Q: A tyrosine sits on a strand of the target, a YdhG-like domain-containing protein from Sphingomonas, in a site rich in arginines. What are the starting sequences?

A: Target: MCGGTLSGDIAARLADARRLVRAAWPGAVERSLKRSEGQTFLYAASATGAAVLRLVVDPPNLILHFAEGVRLSDPLCLLQGEGRRGRYICLGSPRIRDDGDVSALIHAAVAGMEPGG

Binder, an antibody Fv: VH: EVQLVESGGGLVQPGGSLRLSCAASGFTLSSYSMHWVRQAPGKGLEWVSAILKDLPKNYYADSVKGRFTISRDNSKNTLYLQMNSLRAEDTAVYYCARTGGDDDIRTDGFAVWGQGTLVTVSS VL: DIQMTQSPSSLSASVGDRVTITCQASQDIDTWLNWYQQKPGKAPKLLIYDASELLTGVPSRFSGSGSGTDFTFTISSLQPEDIATYYCQQNYPFSWTFGQGTKVEIK

Folding the sequences together gives this model.
Amino acid sequence: MCGGTLSGDIAARLADARRLVRAAWPGAVERSLKRSEGQTFLYAASATGAAVLRLVVDPPNLILHFAEGVRLSDPLCLLQGEGRRGRYICLGSPRIRDDGDVSALIHAAVAGMEPGG
Amino acid sequence: EVQLVESGGGLVQPGGSLRLSCAASGFTLSSYSMHWVRQAPGKGLEWVSAILKDLPKNYYADSVKGRFTISRDNSKNTLYLQMNSLRAEDTAVYYCARTGGDDDIRTDGFAVWGQGTLVTVSS
Amino acid sequence: DIQMTQSPSSLSASVGDRVTITCQASQDIDTWLNWYQQKPGKAPKLLIYDASELLTGVPSRFSGSGSGTDFTFTISSLQPEDIATYYCQQNYPFSWTFGQGTKVEIK
């Protein structure tokens, strides 16, 4: 459930989220796709690799989506969604207490989905 | 049995208003993202509006923004489309549709459709 | 925003023929593309989601492939009951766009 919203300065909130992803996954290659009402940042191990995670910007929401989230260890039960593969968290959610919660999920995703190479 | 039934279509003059209903049975409507899709006579499908399961934002095609409002009443398990300031180009069969998945991000397409209700906007 | 261009707009083929329909997105939509069948006077029916995933109960003669911007829908052996209009539709977050449709007829 995406109960908390990123009101106000979503640009600043997005910048913080992108920094967090880079800190947790320094080797990530970032690509972006823009829409008139939002933007998605894709993170992969290479410029042509499959996305491991995505930052989905759809104001007022900022969402971190894990492409194979169903396979992630989530001992704090932060992941949302009931789809066949993906899971997500809303970065404004009150269930997330600090950046460490988010970083742990990113690290788990990288460890479980690293391509050969 | 999962089912969607639209109602409320009819003939209306330009500038008029109409409210469409979509009654859901066999599932809890608030557990899925719900959509309206329309089809003008002899034309293709056009997505109109969405109300998401978890995310608190509703979505509209540019052609209907500011004139149409999607909503739902969970106690009646019913989806609505309030249509104001109707124009001749809004003439279409209106379908309600449910996604195949129950995730607001990855929805797996529109797996359940109603039969449609015809809206005719004419002088 | 994301536009979907579907080709051809119509085609005519014999029973047993292989039929191919293509769909091109104006931007990379990964595999977030669905295919629908609509018979005259009926609501659309979802056949394929996520570019290539066949919905349960859909005959195996239907298939889909592609990723990024270029997608293909195939009927391996056209049957009389396959007369319909077929639509592609993208659902990359938070956008929903149908192609203009392809009418399939039997010669």

HC and LC mark the binder's heavy and light chains, each numbered sequentially. Nothing here has been made or tested, so all structures and binding effects are predictions. Each candidate is compared with the template, the best design so far.

Q: Should LC F94→W count as a gain-of-binding mutation?

A: No, predicted binding falls sharply. In CDR-L3, LC F94 rests against target V56, D58 and I63, and its backbone hydrogen-bonds to target R35. Tryptophan yields no reliable pose, perhaps because it is too bulky.

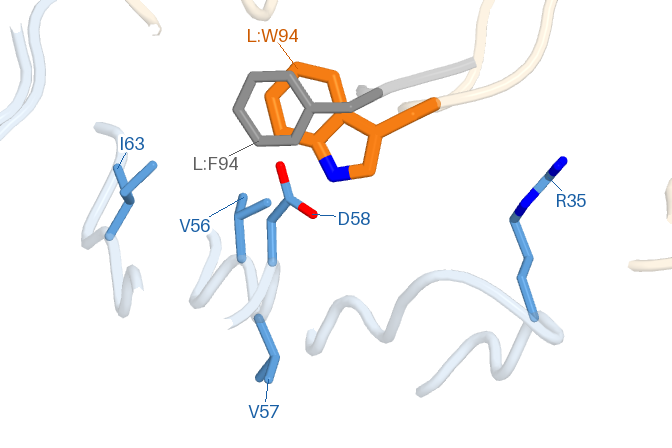
LC F94→W near target R35, V56, D58 and I63, with the old side chain gray, the new one orange and target residues blue. Here and below, any dashes link polar atoms that lie close in one sampled model; a bond that most other predictions lack is treated as absent in the text.

Q: With LC F94→V, would the complex be more or less stable?

A: Much less stable, in the prediction, again without a dependable pose. Valine may be too short to cover target V56 and I63. With larger and smaller replacements both losing, the patch seems to suit phenylalanine's shape.

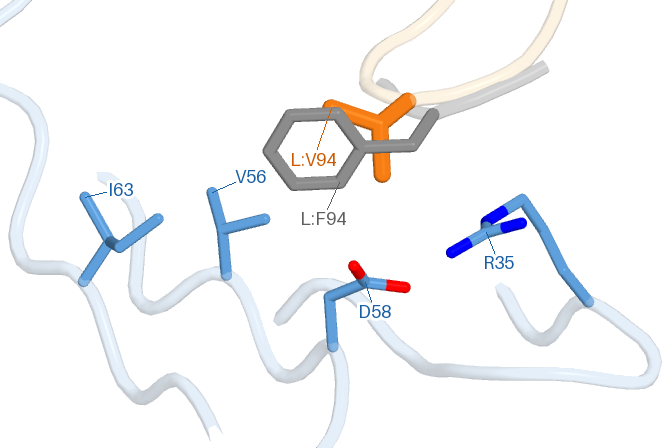
LC F94→V, laid onto the template's pose, near target R35, V56, D58 and I63.

Q: How would a binder carrying LC P93→G fare?

A: Likely far worse than the template. The backbone of LC P93 hydrogen-bonds to target R35, while glycine leaves the pose uncertain. Having no side chain, it may loosen CDR-L3 and offers nothing to bury.

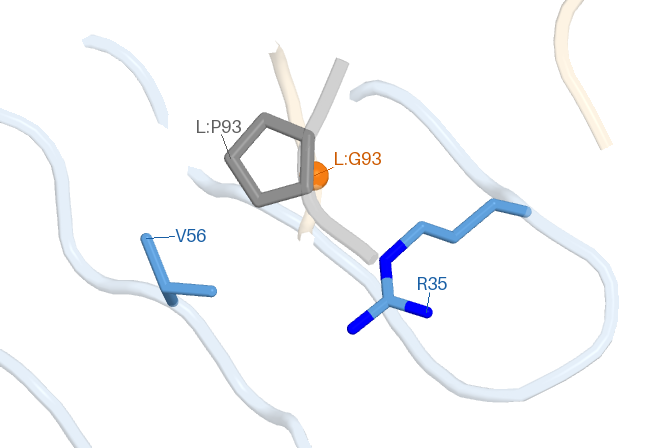
LC P93→G near target R35 and V56.

Q: Does HC I105→V + LC D28→L gain binding?

A: No, predicted binding is about neutral. Valine in CDR-H3 keeps isoleucine's contacts with target I63, H65 and Y88. In CDR-L1, an aspartate grazing target L33 becomes a leucine against target R31. Neither mutation is kept.

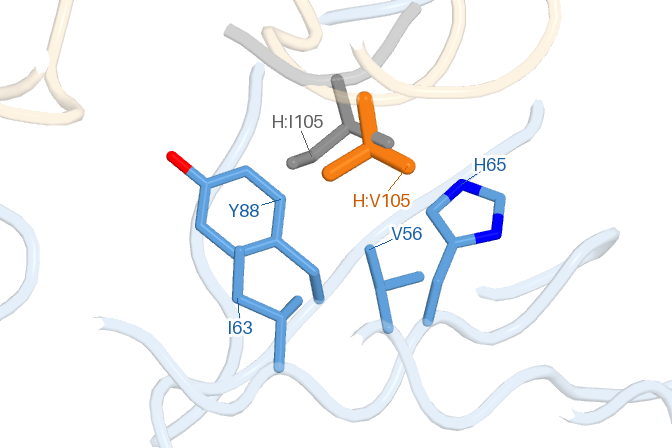
HC I105→V near target V56, I63, H65 and Y88.

Q: What would LC P93→R do to the stability of the complex?

A: The prediction is much lower stability. No credible pose replaces the one in which proline's backbone bonds to target R35. A long, positive side chain probably fits poorly beside that arginine.

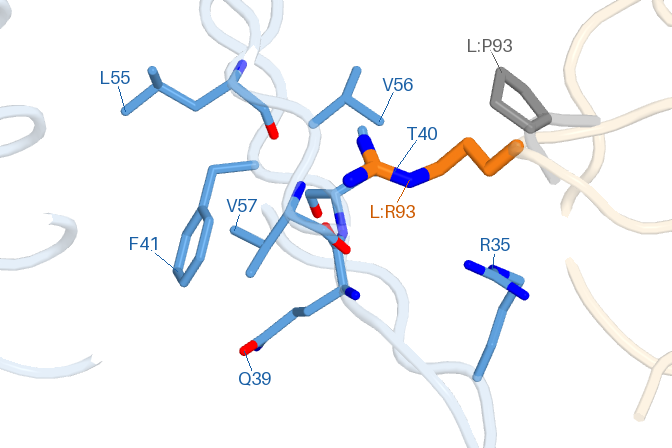
LC P93→R, laid onto the template's pose, near target R35, T40, F41 and V56.

Q: How would LC Y92→D compare with the template?

A: Likely far better. The CDR-L3 tyrosine lies against target L33 and T40, whereas aspartate forms salt bridges with target R35 and R54, plausibly a better use of this positive patch.

The pose also shifts. HC S33 hydrogen-bonds to target E82, HC D54 reaches target Q80 and G81, and HC D102 no longer sits close to the like charge of target E82. HC L55 leaves target C2 and I63. This candidate becomes the template.

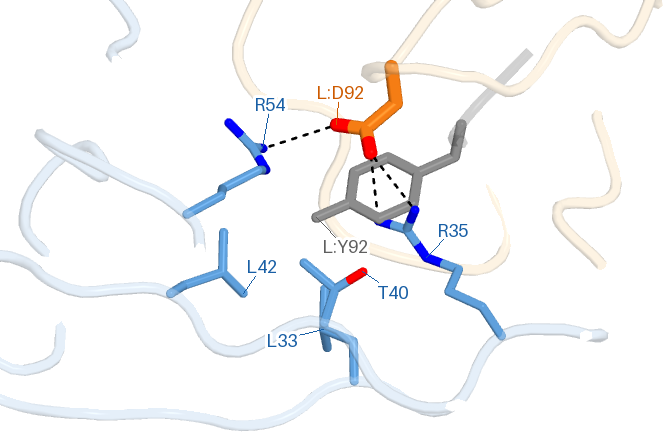
LC Y92→D near target L33, R35, T40 and R54.

Q: Is LC P93→L a gain-of-binding mutation?

A: Yes, it is predicted to gain binding. In the shifted pose, proline touches target H65. Leucine adds target V56 and Y88, and its backbone bonds to target R35, suggesting that a medium nonpolar side chain fills this space well. Elsewhere, LC D50 meets target R84 and LC F94 meets target D58, while LC D1 and LC Q27 lose contacts. The mutation is carried forward.

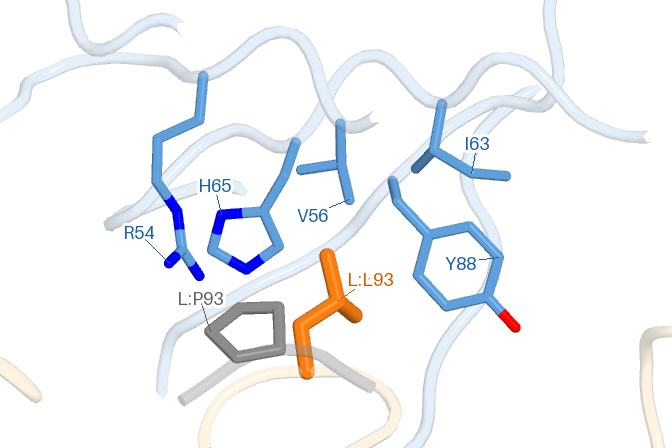
LC P93→L near target V56, H65 and Y88.

Q: If HC D108→L went in, would stability rise or fall?

A: It is expected to fall. This CDR-H3 aspartate rests on target G83. Leucine touches both target E82 and G83, but LC W32 loses target A67. A greasy side chain may suit this charged loop poorly.

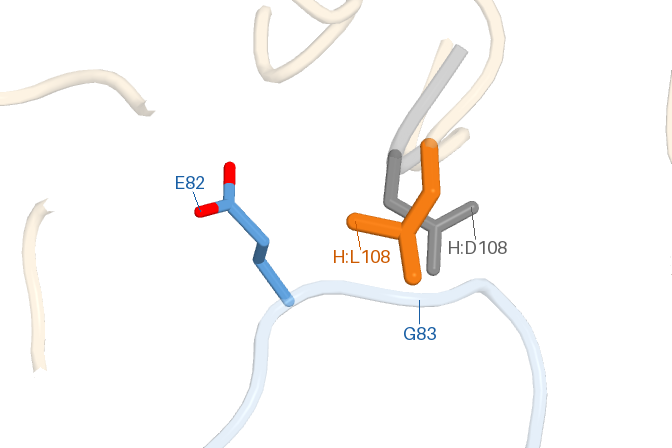
HC D108→L near target E82 and G83.

Q: How would the binder fare with HC Y32→R + HC R106→K?

A: Likely better, although the contacts do not explain why. HC 32, in CDR-H1, only brushes target E82 before and after. HC 106, in CDR-H3, remains a positive charge near target R87. Neither mutation can be credited alone, and both join the template.

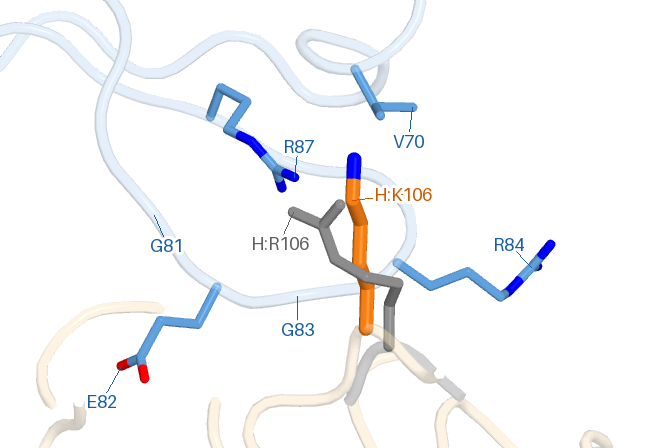
HC R106→K near target E82, R84 and R87.

Q: Should HC T107→Y + LC F94→W be considered a gain?

A: No, the computed loss of binding is large. HC T107 in CDR-H3 makes a backbone-to-backbone hydrogen bond with target E82, but tyrosine holds no lasting contact. LC W94 keeps target I63 and Y88 and trades target D58 for V56, while LC L93 loses target Y88. New salt bridges to target R31 and R85 do not compensate. Tryptophan's earlier loss makes it a suspect, but either mutation could contribute.

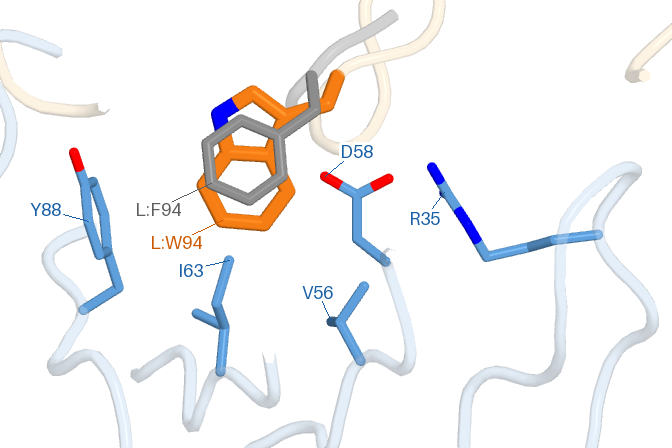
LC F94→W near target V56, D58, I63 and Y88.

Q: Would HC T107→S + LC L93→F make the complex more or less stable?

A: Far less stable, as modelled. Serine also loses the backbone bond to target E82. Phenylalanine keeps target R35, V56 and H65 but exchanges target Y88 for R54. HC K106 gains a backbone bond to target R84, and HC P56 leaves target M1. The blame cannot be divided between the mutations.

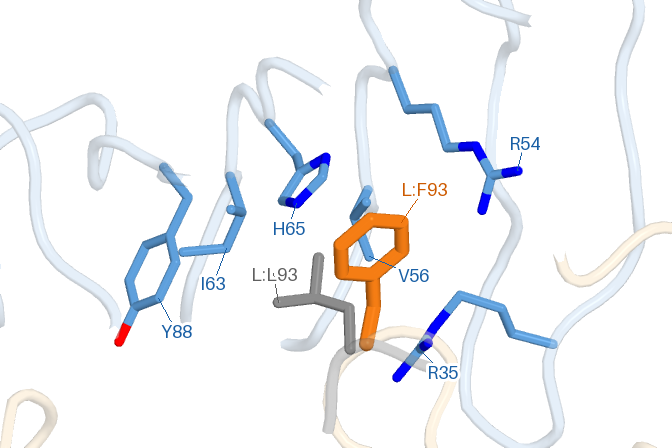
LC L93→F near target R54, V56, H65 and Y88.

Q: Where would HC D108→K stand against the template?

A: Likely below it. Lysine touches target E82 instead of G83. HC K106 gains a backbone bond to target R84, but HC S33 and HC T107 lose theirs to target E82, and HC L55 leaves target C90. Like leucine, lysine is larger than aspartate and lacks its negative charge, so a short acidic residue may fit best beside this arginine-bearing loop.

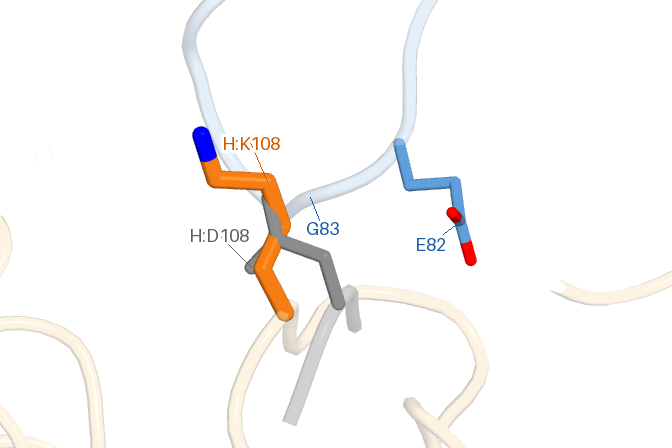
HC D108→K near target E82 and G83.

Q: Does HC L55→F gain binding?

A: No, the predicted effect is about neutral. The CDR-H2 leucine touches target C90, while phenylalanine contacts target C2, I63 and Y88. HC P56 gains target C2, but HC D54 loses target Q80. The exchanges may cancel out, and leucine stays.

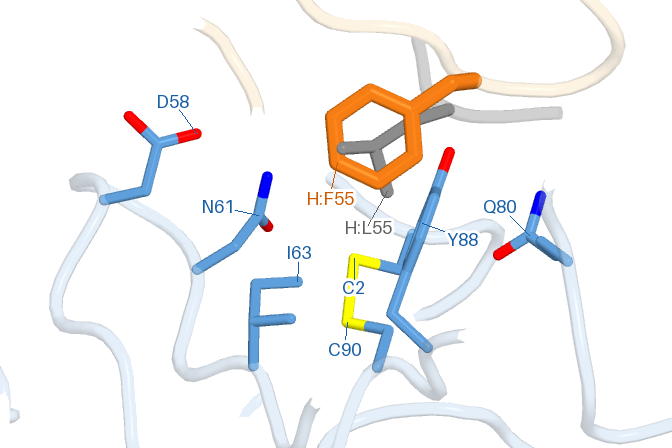
HC L55→F near target C2, I63, Y88 and C90.

Q: How stable would the complex be with HC K57→R + LC T31→V?

A: Much less stable, by prediction. Arginine in CDR-H2 preserves lysine's salt bridges with target E37 and D58 and its hydrogen bond to the target P59 backbone. In CDR-L1, valine lacks the hydroxyl that bonds threonine to target R85. LC D30 also loses its salt bridge to that arginine, and LC W32 leaves target R54. This points toward the valine, though no candidate isolates it.

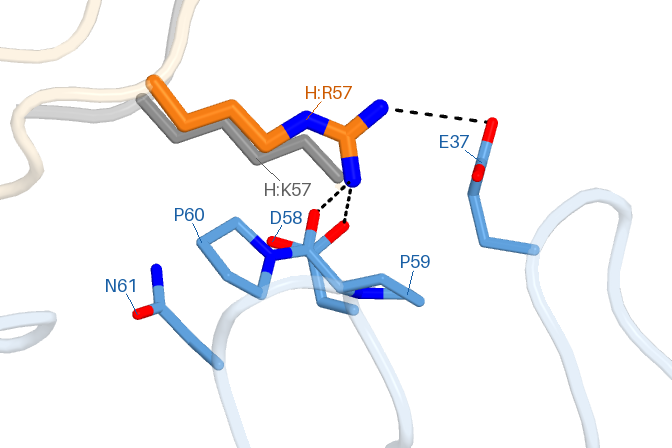
HC K57→R near target E37, D58 and P59.

Q: How would a binder with LC L93→W fare?

A: Likely worse than the template. Tryptophan keeps target V56 and the backbone bond to target R35, but turns toward target L33, T40 and R54, abandoning target H65 and Y88. Where it reaches seems to matter more than how much it touches.

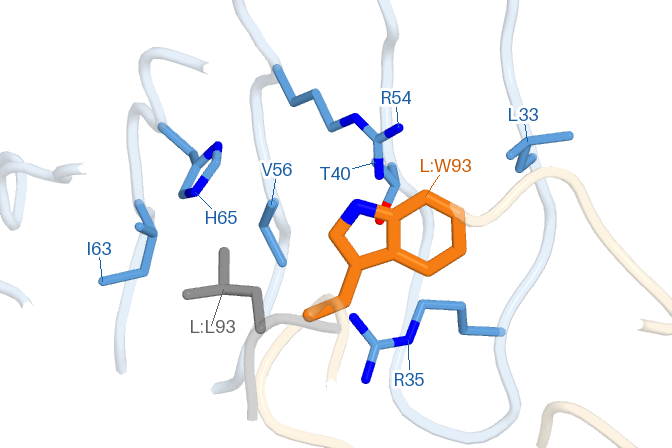
LC L93→W near target L33, R35, T40, R54, V56 and H65.

Q: Which design is best overall?

A: The one carrying LC Y92→D + LC P93→L + HC Y32→R + HC R106→K. It is predicted to bind far better than the start, with a confidently modelled interface.

Its sequence: VH: EVQLVESGGGLVQPGGSLRLSCAASGFTLSSRSMHWVRQAPGKGLEWVSAILKDLPKNYYADSVKGRFTISRDNSKNTLYLQMNSLRAEDTAVYYCARTGGDDDIKTDGFAVWGQGTLVTVSS VL: DIQMTQSPSSLSASVGDRVTITCQASQDIDTWLNWYQQKPGKAPKLLIYDASELLTGVPSRFSGSGSGTDFTFTISSLQPEDIATYYCQQNDLFSWTFGQGTKVEIK

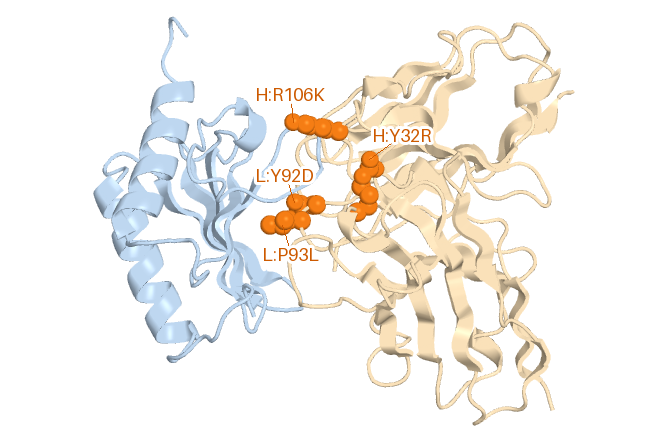
The whole final complex, with the target pale blue, the binder pale orange and side chains that differ from the start as orange spheres.

Q: What does this target want from a binder?

A: The predictions favor a CDR-L3 with aspartate at LC 92, beside target R35 and R54, leucine at LC 93, against target V56, H65 and Y88, and phenylalanine at LC 94, over target D58, I63 and Y88.

Around that core, the favored design matches charges. HC K57 and HC K65 meet the acidic patch of target E37 and D58, LC D50 pairs with target R84, and LC D30 and LC T31 hold target R85. HC S33 and HC T107 bond to target E82, with a short acidic residue at HC 108. HC R32 and HC K106 are favored as a pair, for unclear reasons.

The predictions argue against glycine, arginine or large aromatics at LC 93, valine or tryptophan at LC 94, and leucine or lysine at HC 108. More tentatively, they discourage mutations that cost the hydrogen bonds to target E82 or R85.